Q: A glutamate on one strand of the target, a DUF2750 domain-containing protein, is flanked by arginines from a 90-residue minibinder.

The target sequence: MSVSQKQIDAILKLSAPKRYSHFIKKVVGWKQLWALYNDGWAMSESDKGELIFPLWPEKEYAELCVSGEWSDYVPKPIELDDALDNMIPMLKEKGILPGVFFTMKDGSVNASIDELESDLREELSKYE

The starting binder: MSEVLEFDSFEEALAEARRRAREVRAELRRELEARGLPPRNLMALIQGPPGGDFSRPPNYVKIKVPGVEEYHIRDDGRRRWRLEIFKRRR

Structure prediction before any mutation:
């Protein structure tokens, strides 16, 4: 039962800044984000040659991208603490961009890894 | 059916794999355009290190040009990094 198919459709229609804000709030609220996994994390490469690590705020949005060459992948949660302590430093070191709220049609919301880290930490500080 | 190259570093193996993938994507794009077809799904799909542990250095990467070629990079212990290239026929 999809309580959120109507919600999913509405969220996917939001502007890029609003989808980004939604991502930050949900990730901090659940202390968890989602990526696709199959014996390794799914990534993509832009036409400019940038490596992109796709990220989603909830499982259901990641599931929409389980298609085509990613059809063998499954959504896998990443704890926010693990993302801040380990994932983000790894992405910075390897020059990999975050693909915030990636969709097959529209790609991801533009953000640098530093902006993503700063925004997550700022939102997290509201719950001290 | 596969070609194997060896490199002293992960970065060199990755750069070669990405260079080859871009050349293949460019050729496929030209072929589709010549047939009047829009290029679709030309994204290179890259698989990160196994195990999902972000605190460990990567020891395996897979790059795919869907339906065309795959590039597997792994630490082989002797030559440091092995790039294996799998070409799809047809």
């Amino acid at each position: 039962m999809s309580v959120s198919q109507k919600q999913i459709d509405a969220i996917l229609k939001l502007s890029a800044p609003k989808r980004y804000s939604h991502f930050i709030k949900k990730v901090v609220g659940w202390k968890q984000l989602w990526a696709l996994y199959n014996d390794g994390w799914a990534m993509s490469e832009s036409d400019k040659g940038e490596l992109i690590f796709p990220l989603w705020p909830e499982k259901e949005y990641a599931e929409l991208c389980v298609s085509g060459e990613w059809s063998d992948y499954v959504p896998k949660p990443i704890e926010l603490d693990d993302a801040l302590d380990n994932m983000i430093p790894m992405l910075k070191e390897k020059g990999i961009l975050p693909g915030v709220f990636f969709t097959m049609k529209d790609g991801s919301v533009n953000a640098s890894i530093d902006e993503l880290e700063s925004d997550l930490r700022e939102e997290l500080s509201k719950y001290e | 059916m596969s070609e194997v190259l060896e490199f002293d570093s992960f970065e060199e193996a990755l750069a070669e794999a990405r260079r080859r993938a871009r050349e293949v994507r460019a050729e496929l794009r030209r072929e589709l355009e010549a047939r009047g077809l829009p290029p679709r799904n030309l994204m290179a799909l890259i698989q990160g290190p196994p195990g999902g542990d972000f605190s460990r250095p990567p020891n395996y990467v897979k790059i795919k040009v869907p339906g065309v070629e795959e590039y597997h990079i792994r630490d082989d212990g002797r030559r440091r990094w092995r790039l294996e290239i799998f070409k799809r026929r047809r």

How do they meet?

A: Binder Arg18, Arg22 and Arg25, on the first helix, form salt bridges with that glutamate, target Glu45. The binder's second strand pairs with the backbone of target Met43 and Glu45, while its Phe54 nestles among target Trp41, Phe53, Met87 and Met90. Every structure and binding effect here is computed, not measured. Each variant builds on the incumbent, the best design so far, and only improvements carry forward.

Q: What does Glu11Arg do in the first helix?

A: It is predicted to diminish binding. Binder Glu11 forms a salt bridge with target Lys94, and the variant has no reliable placement. Arginine plausibly turns attraction into repulsion.

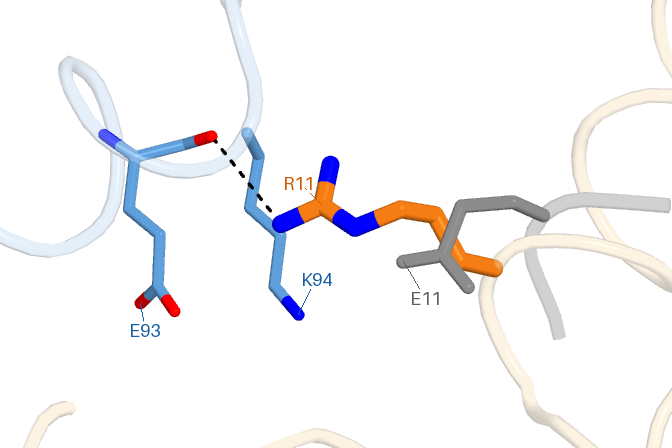
Glu11Arg near target Glu93 and Lys94, with the old side chain gray, the new orange and target residues blue. Dashes in these pictures mark polar contacts in a single prediction; the text follows the consensus of the predictions, so the two can differ.

Q: And Arg18Asn/Pro50Arg/Gly51Ile?

A: The predicted effect is strongly negative, and the pose is uncertain. Asparagine cannot keep Arg18's salt bridge to target Glu45, and bulkier loop residues may disturb Gly51's backbone hydrogen bond to target Tyr37. Their contributions cannot be separated.

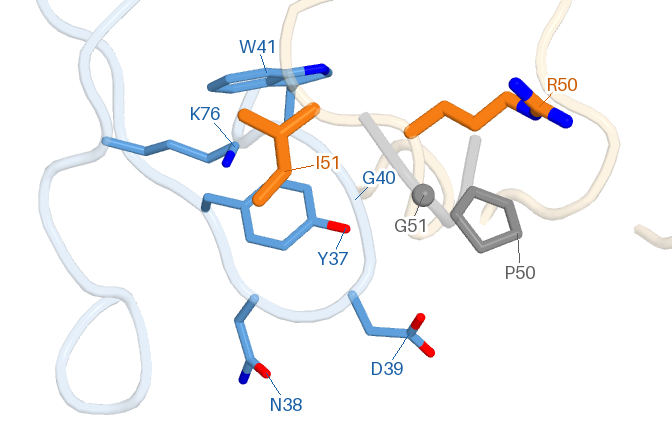
Gly51Ile and Pro50Arg, overlaid on the earlier pose, near target Tyr37 and Asp39.

Q: What about Met43Ile/Ile46Val/Gly48Ile, along and just past the second strand?

A: The predicted effect is neutral, so the starting design stays. Binder Ile43 gains packing against target Ser44 and Trp70, but positions 46 and 48 lose their backbone bonds to target Met43 and Trp41. Gains and losses may cancel.

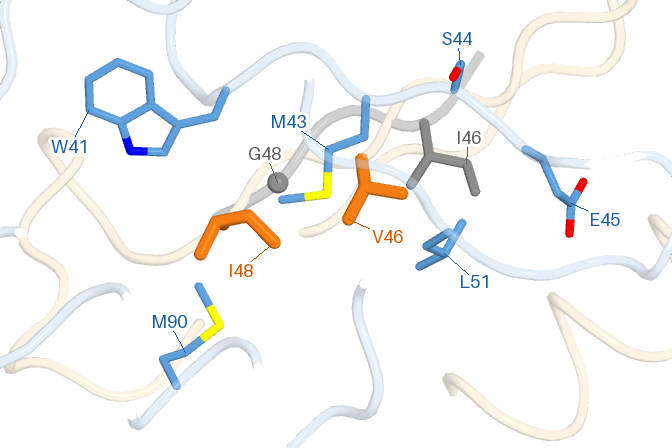
Ile46Val and Gly48Ile beside target Trp41, Met43 and Leu51.

Q: How does Met43Arg/Ile46Val/Gln47His fare?

A: It is predicted to diminish binding. Binder Gln47 hydrogen-bonds to target Asn38, Asp39 and Tyr73, which histidine may not manage, but without a dependable pose the cause stays open.

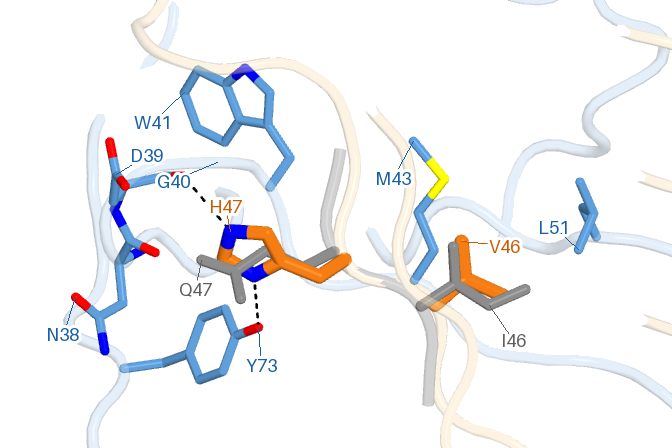
Gln47His and Ile46Val near target Asn38, Met43 and Tyr73.

Q: And Ala44Ile/Ile46His/Gln47Arg, on the same strand?

A: The predicted effect is positive, and this becomes the incumbent. The backbone pairing survives, while Ile44 adds packing and His46 a hydrogen bond with target Glu45. Arg47 keeps bonds to target Asn38 and Tyr73 and adds a salt bridge to Asp72, suiting this acidic loop. The credit belongs to the set.

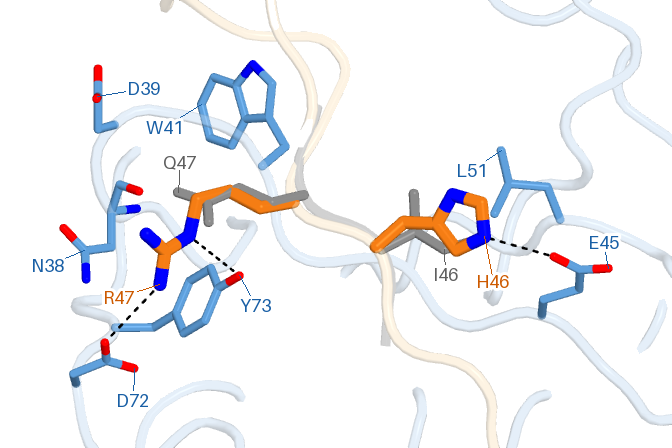
Gln47Arg and Ile46His with target Glu45, Asp72 and Tyr73.

Q: What comes of Arg22Asn/Gly48Asn/Phe54Ile?

A: It is predicted to diminish binding sharply, with no trustworthy pose. Arg22's charge beside target Glu45 goes, and isoleucine probably fills Phe54's hydrophobic pocket less well. Replacing the flexible Gly48 may also contribute.

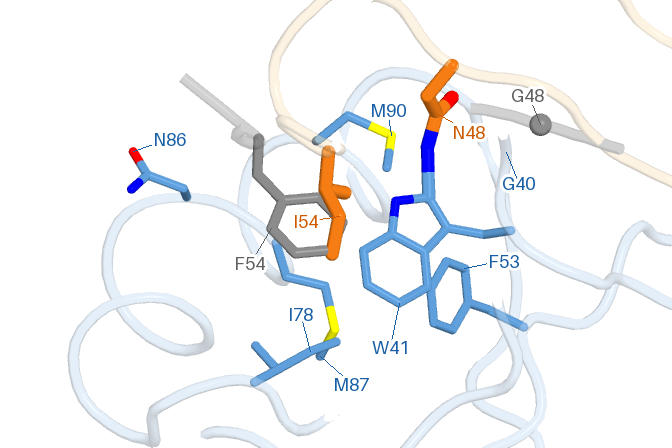
Phe54Ile and Gly48Asn among target Trp41, Phe53 and Met90.

Q: And His46Val alone?

A: It is predicted to boost binding greatly and becomes the incumbent. Valine gives up histidine's hydrogen bond to target Glu45, still touches target Met43, and bonds through its backbone to target Tyr73. The strand slides by two residues: binder Ile44 now pairs with target Met43, and binder Leu42 with target Glu45. A small, strand-favoring side chain may suit this register. Context seems to matter, since the earlier combinations containing Val46 bring no gain.

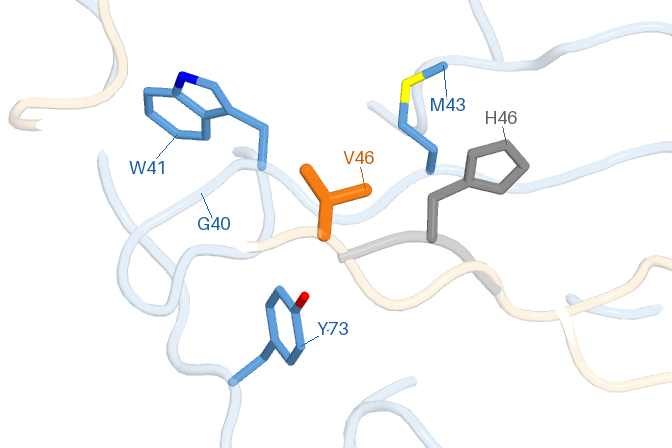
His46Val, the old binder overlaid on the new pose, near target Met43 and Tyr73.

Q: What does Pro50Phe do in the following loop?

A: Its predicted effect is strongly negative. Proline only grazes target Asp39, whereas phenylalanine lies against target Trp41 and Met43. But the binder moves, losing its salt bridge to target Lys94 and its packing against target Asp47, apparently a poor trade.

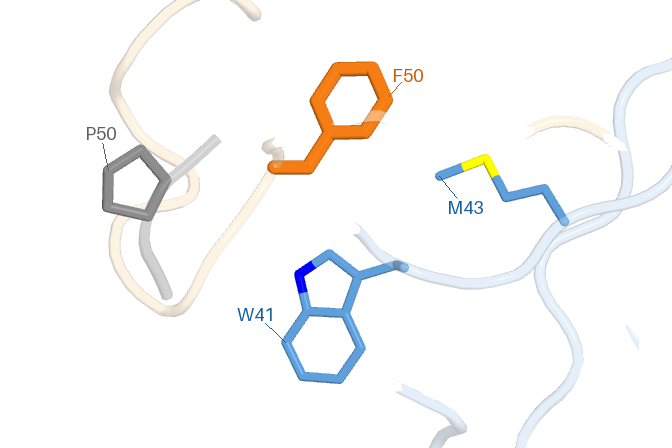
Pro50Phe, the old binder overlaid on the new pose, beside target Trp41 and Met43.

Q: And within Val46Ile/Pro50Phe/Arg79Gly?

A: That combination is predicted to diminish binding greatly. Phe50 gains hydrophobic contacts, but Ile46 pairs with target Met43 as in the old register, and binder Arg25 loses its bridge to target Glu45. Position 79 has no steady contact either way.

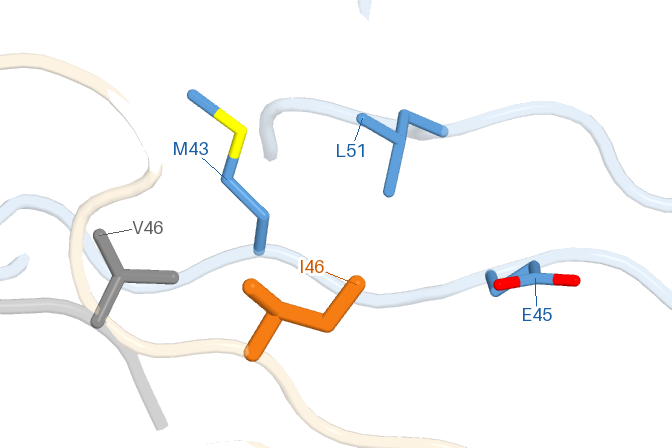
Val46Ile, the old binder overlaid on the new pose, near target Met43 and Leu51.

Q: What about Asn41Ile/Ile44Pro/Gly48Pro?

A: The predicted effect is strongly negative, leaving the pose unresolved. The original residues make backbone hydrogen bonds with target Met104, Met43 and Asp39, respectively. Proline lacks an amide hydrogen and restricts the backbone, so it plausibly disrupts the pairing.

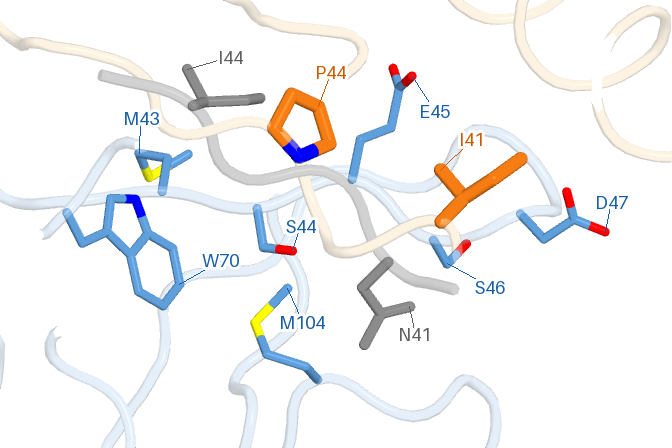
Ile44Pro and Asn41Ile, overlaid on the earlier pose, near target Met43 and Met104.

Q: How about Leu45Trp/Arg47Ser/Lys62Asn?

A: This is predicted to diminish binding steeply. Leu45 rests against target Tyr73, whereas tryptophan, in a shifted pose, meets target Met43, Glu45 and Leu51. The other substitutions remove salt bridges to target Asp72 and Glu69, which the new packing may not repay.

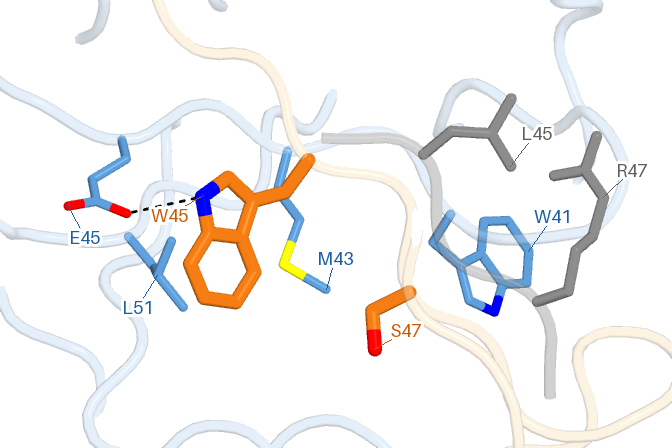
Arg47Ser and Leu45Trp, the old binder overlaid on the new pose, near target Trp41 and Met43.

Q: And Arg40Asp/Asn41Asp/Arg88Leu, all in loops?

A: The predicted effect is strongly negative, with no reliable placement. Binder Arg40 brushes target Asp47 and Asp106, so aspartates here may be repelled. Arg88 has no steady contact to lose.

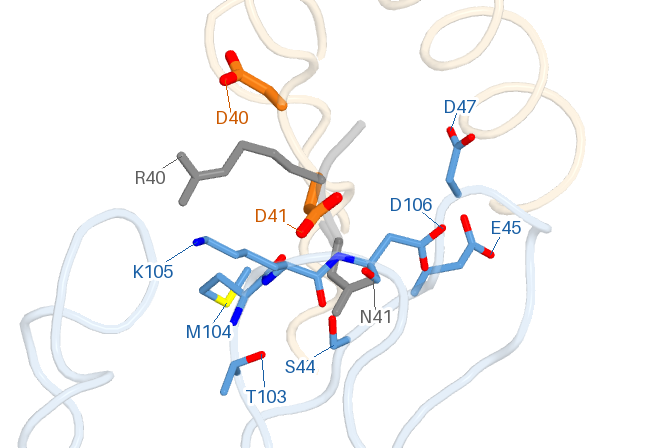
Asn41Asp and Arg40Asp, overlaid on the earlier pose, near target Asp47, Met104 and Asp106.

Q: What does Val46Ile do by itself?

A: One extra methylene is predicted to diminish binding greatly. Isoleucine still touches target Met43, but its backbone bonds to target Trp41 instead of Tyr73, and binder Leu42 loses its bond to target Ser44. This register seems to leave little spare room.

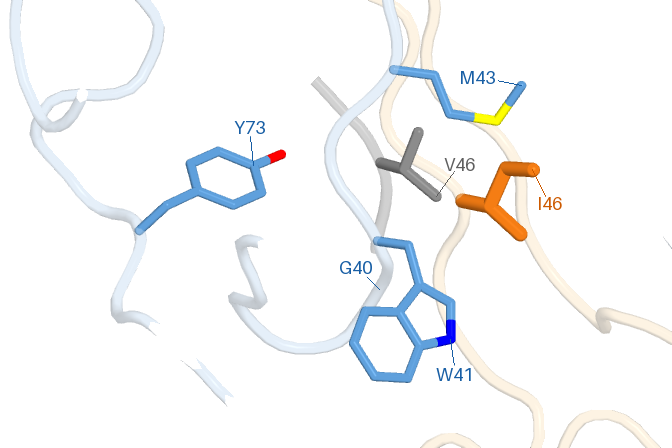
Val46Ile beside target Trp41, Met43 and Tyr73.

Q: And Arg18Met/Arg29Lys/Leu42Lys?

A: Here the predicted effect is strongly negative. Met18 keeps contact with target Leu51 but cannot form a salt bridge to Glu45. Lys29 loses the bridge to target Asp47, while Lys42 gains one but forfeits backbone bonds to target Ser44 and Glu45. Any of these losses could matter.

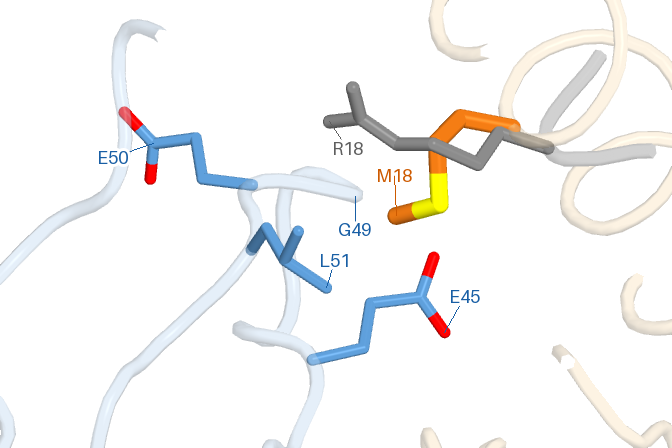
Arg18Met near target Glu45, Gly49 and Leu51.

Q: What happens with Val46Lys?

A: It is predicted to diminish binding sharply. Lysine only skims target Gly40 and Trp41, losing valine's contacts with target Met43 and Tyr73. A long, charged chain seems ill suited to this largely nonpolar spot.

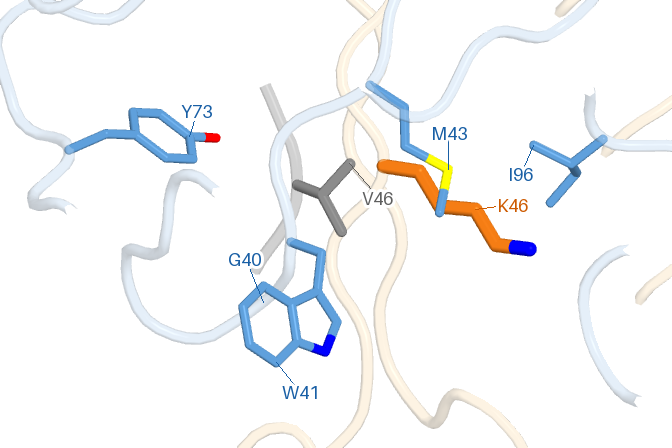
Val46Lys among target Gly40, Trp41, Met43 and Tyr73.

Q: And Arg25Glu, on the first helix?

A: The predicted effect is strongly negative, and no dependable pose emerges. Arg25 bridges both target Glu45 and Asp47, so glutamate would probably face repulsion from each.

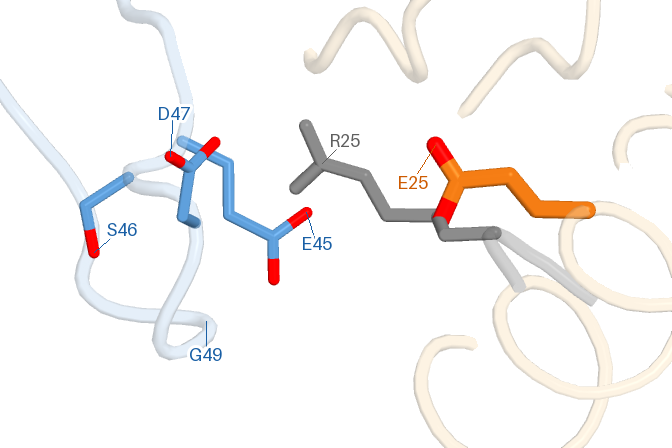
Arg25Glu near target Glu45, Ser46 and Asp47.

Q: What about Asn41Asp alone?

A: It is predicted to diminish binding greatly. Asparagine lies against target Phe102 and Met104 and hydrogen-bonds to the backbone of Thr103 and Met104. Aspartate holds none of these contacts, perhaps because its charged side chain, though similar in shape, cannot donate a hydrogen bond.

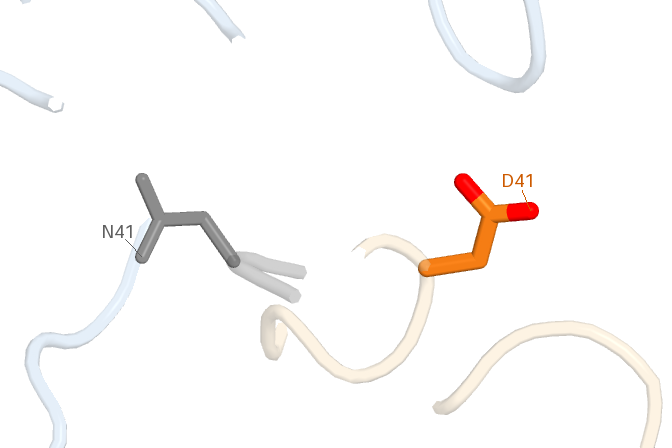
Asn41Asp, the old binder overlaid on the new pose, with no target residue close enough to draw.

Q: And Arg47Gln, restoring the original residue?

A: Its predicted effect is strongly negative. Glutamine still hydrogen-bonds to target Asn38 and Tyr73, but the salt bridge to Asp72 disappears and the binder moves. Arginine's charge may help anchor the pose.

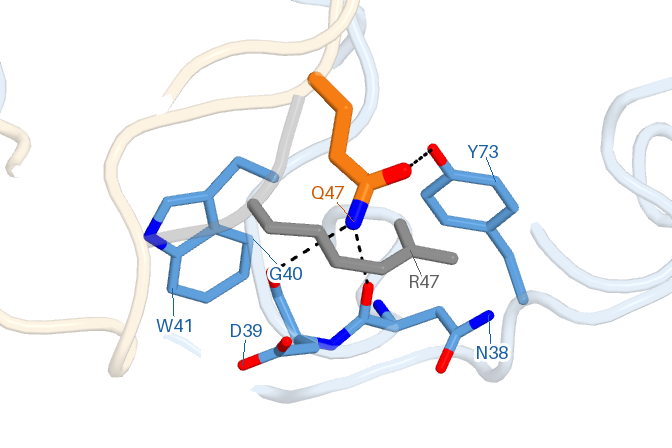
Arg47Gln, the old binder overlaid on the new pose, near target Asn38, Asp39 and Tyr73.

Q: Which design is best overall?

A: The one carrying Ala44Ile/Ile46Val/Gln47Arg, which together are predicted to boost binding greatly over the start, with a confidently modelled interface.

Its sequence: MSEVLEFDSFEEALAEARRRAREVRAELRRELEARGLPPRNLMILVRGPPGGDFSRPPNYVKIKVPGVEEYHIRDDGRRRWRLEIFKRRR

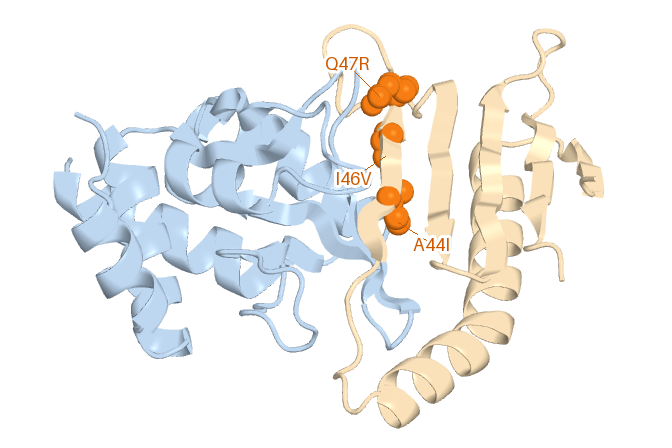
The final complex, target pale blue and binder pale orange, with side chains that differ from the start as orange spheres.

Q: So what does this target want from a binder?

A: The predictions favor a strand paired with target Met43 through Glu45, carrying Leu42, Ile44 and a compact valine at 46, where histidine, isoleucine and lysine all fare far worse. Around it, they favor charges that match the target: Arg25 facing target Glu45 and Asp47, Arg47 facing target Asp72, and Glu11 facing target Lys94. Neutral Asn41 suits the target loop around Met104. Binder Arg18, Arg29, Lys62 and the aromatic Phe54 also appear useful, though they change only in combinations.

The predictions disfavor acidic residues at binder positions 25 and 41, probably prolines where the backbones pair, and added bulk, such as Phe50, that gains local packing while displacing the wider interface.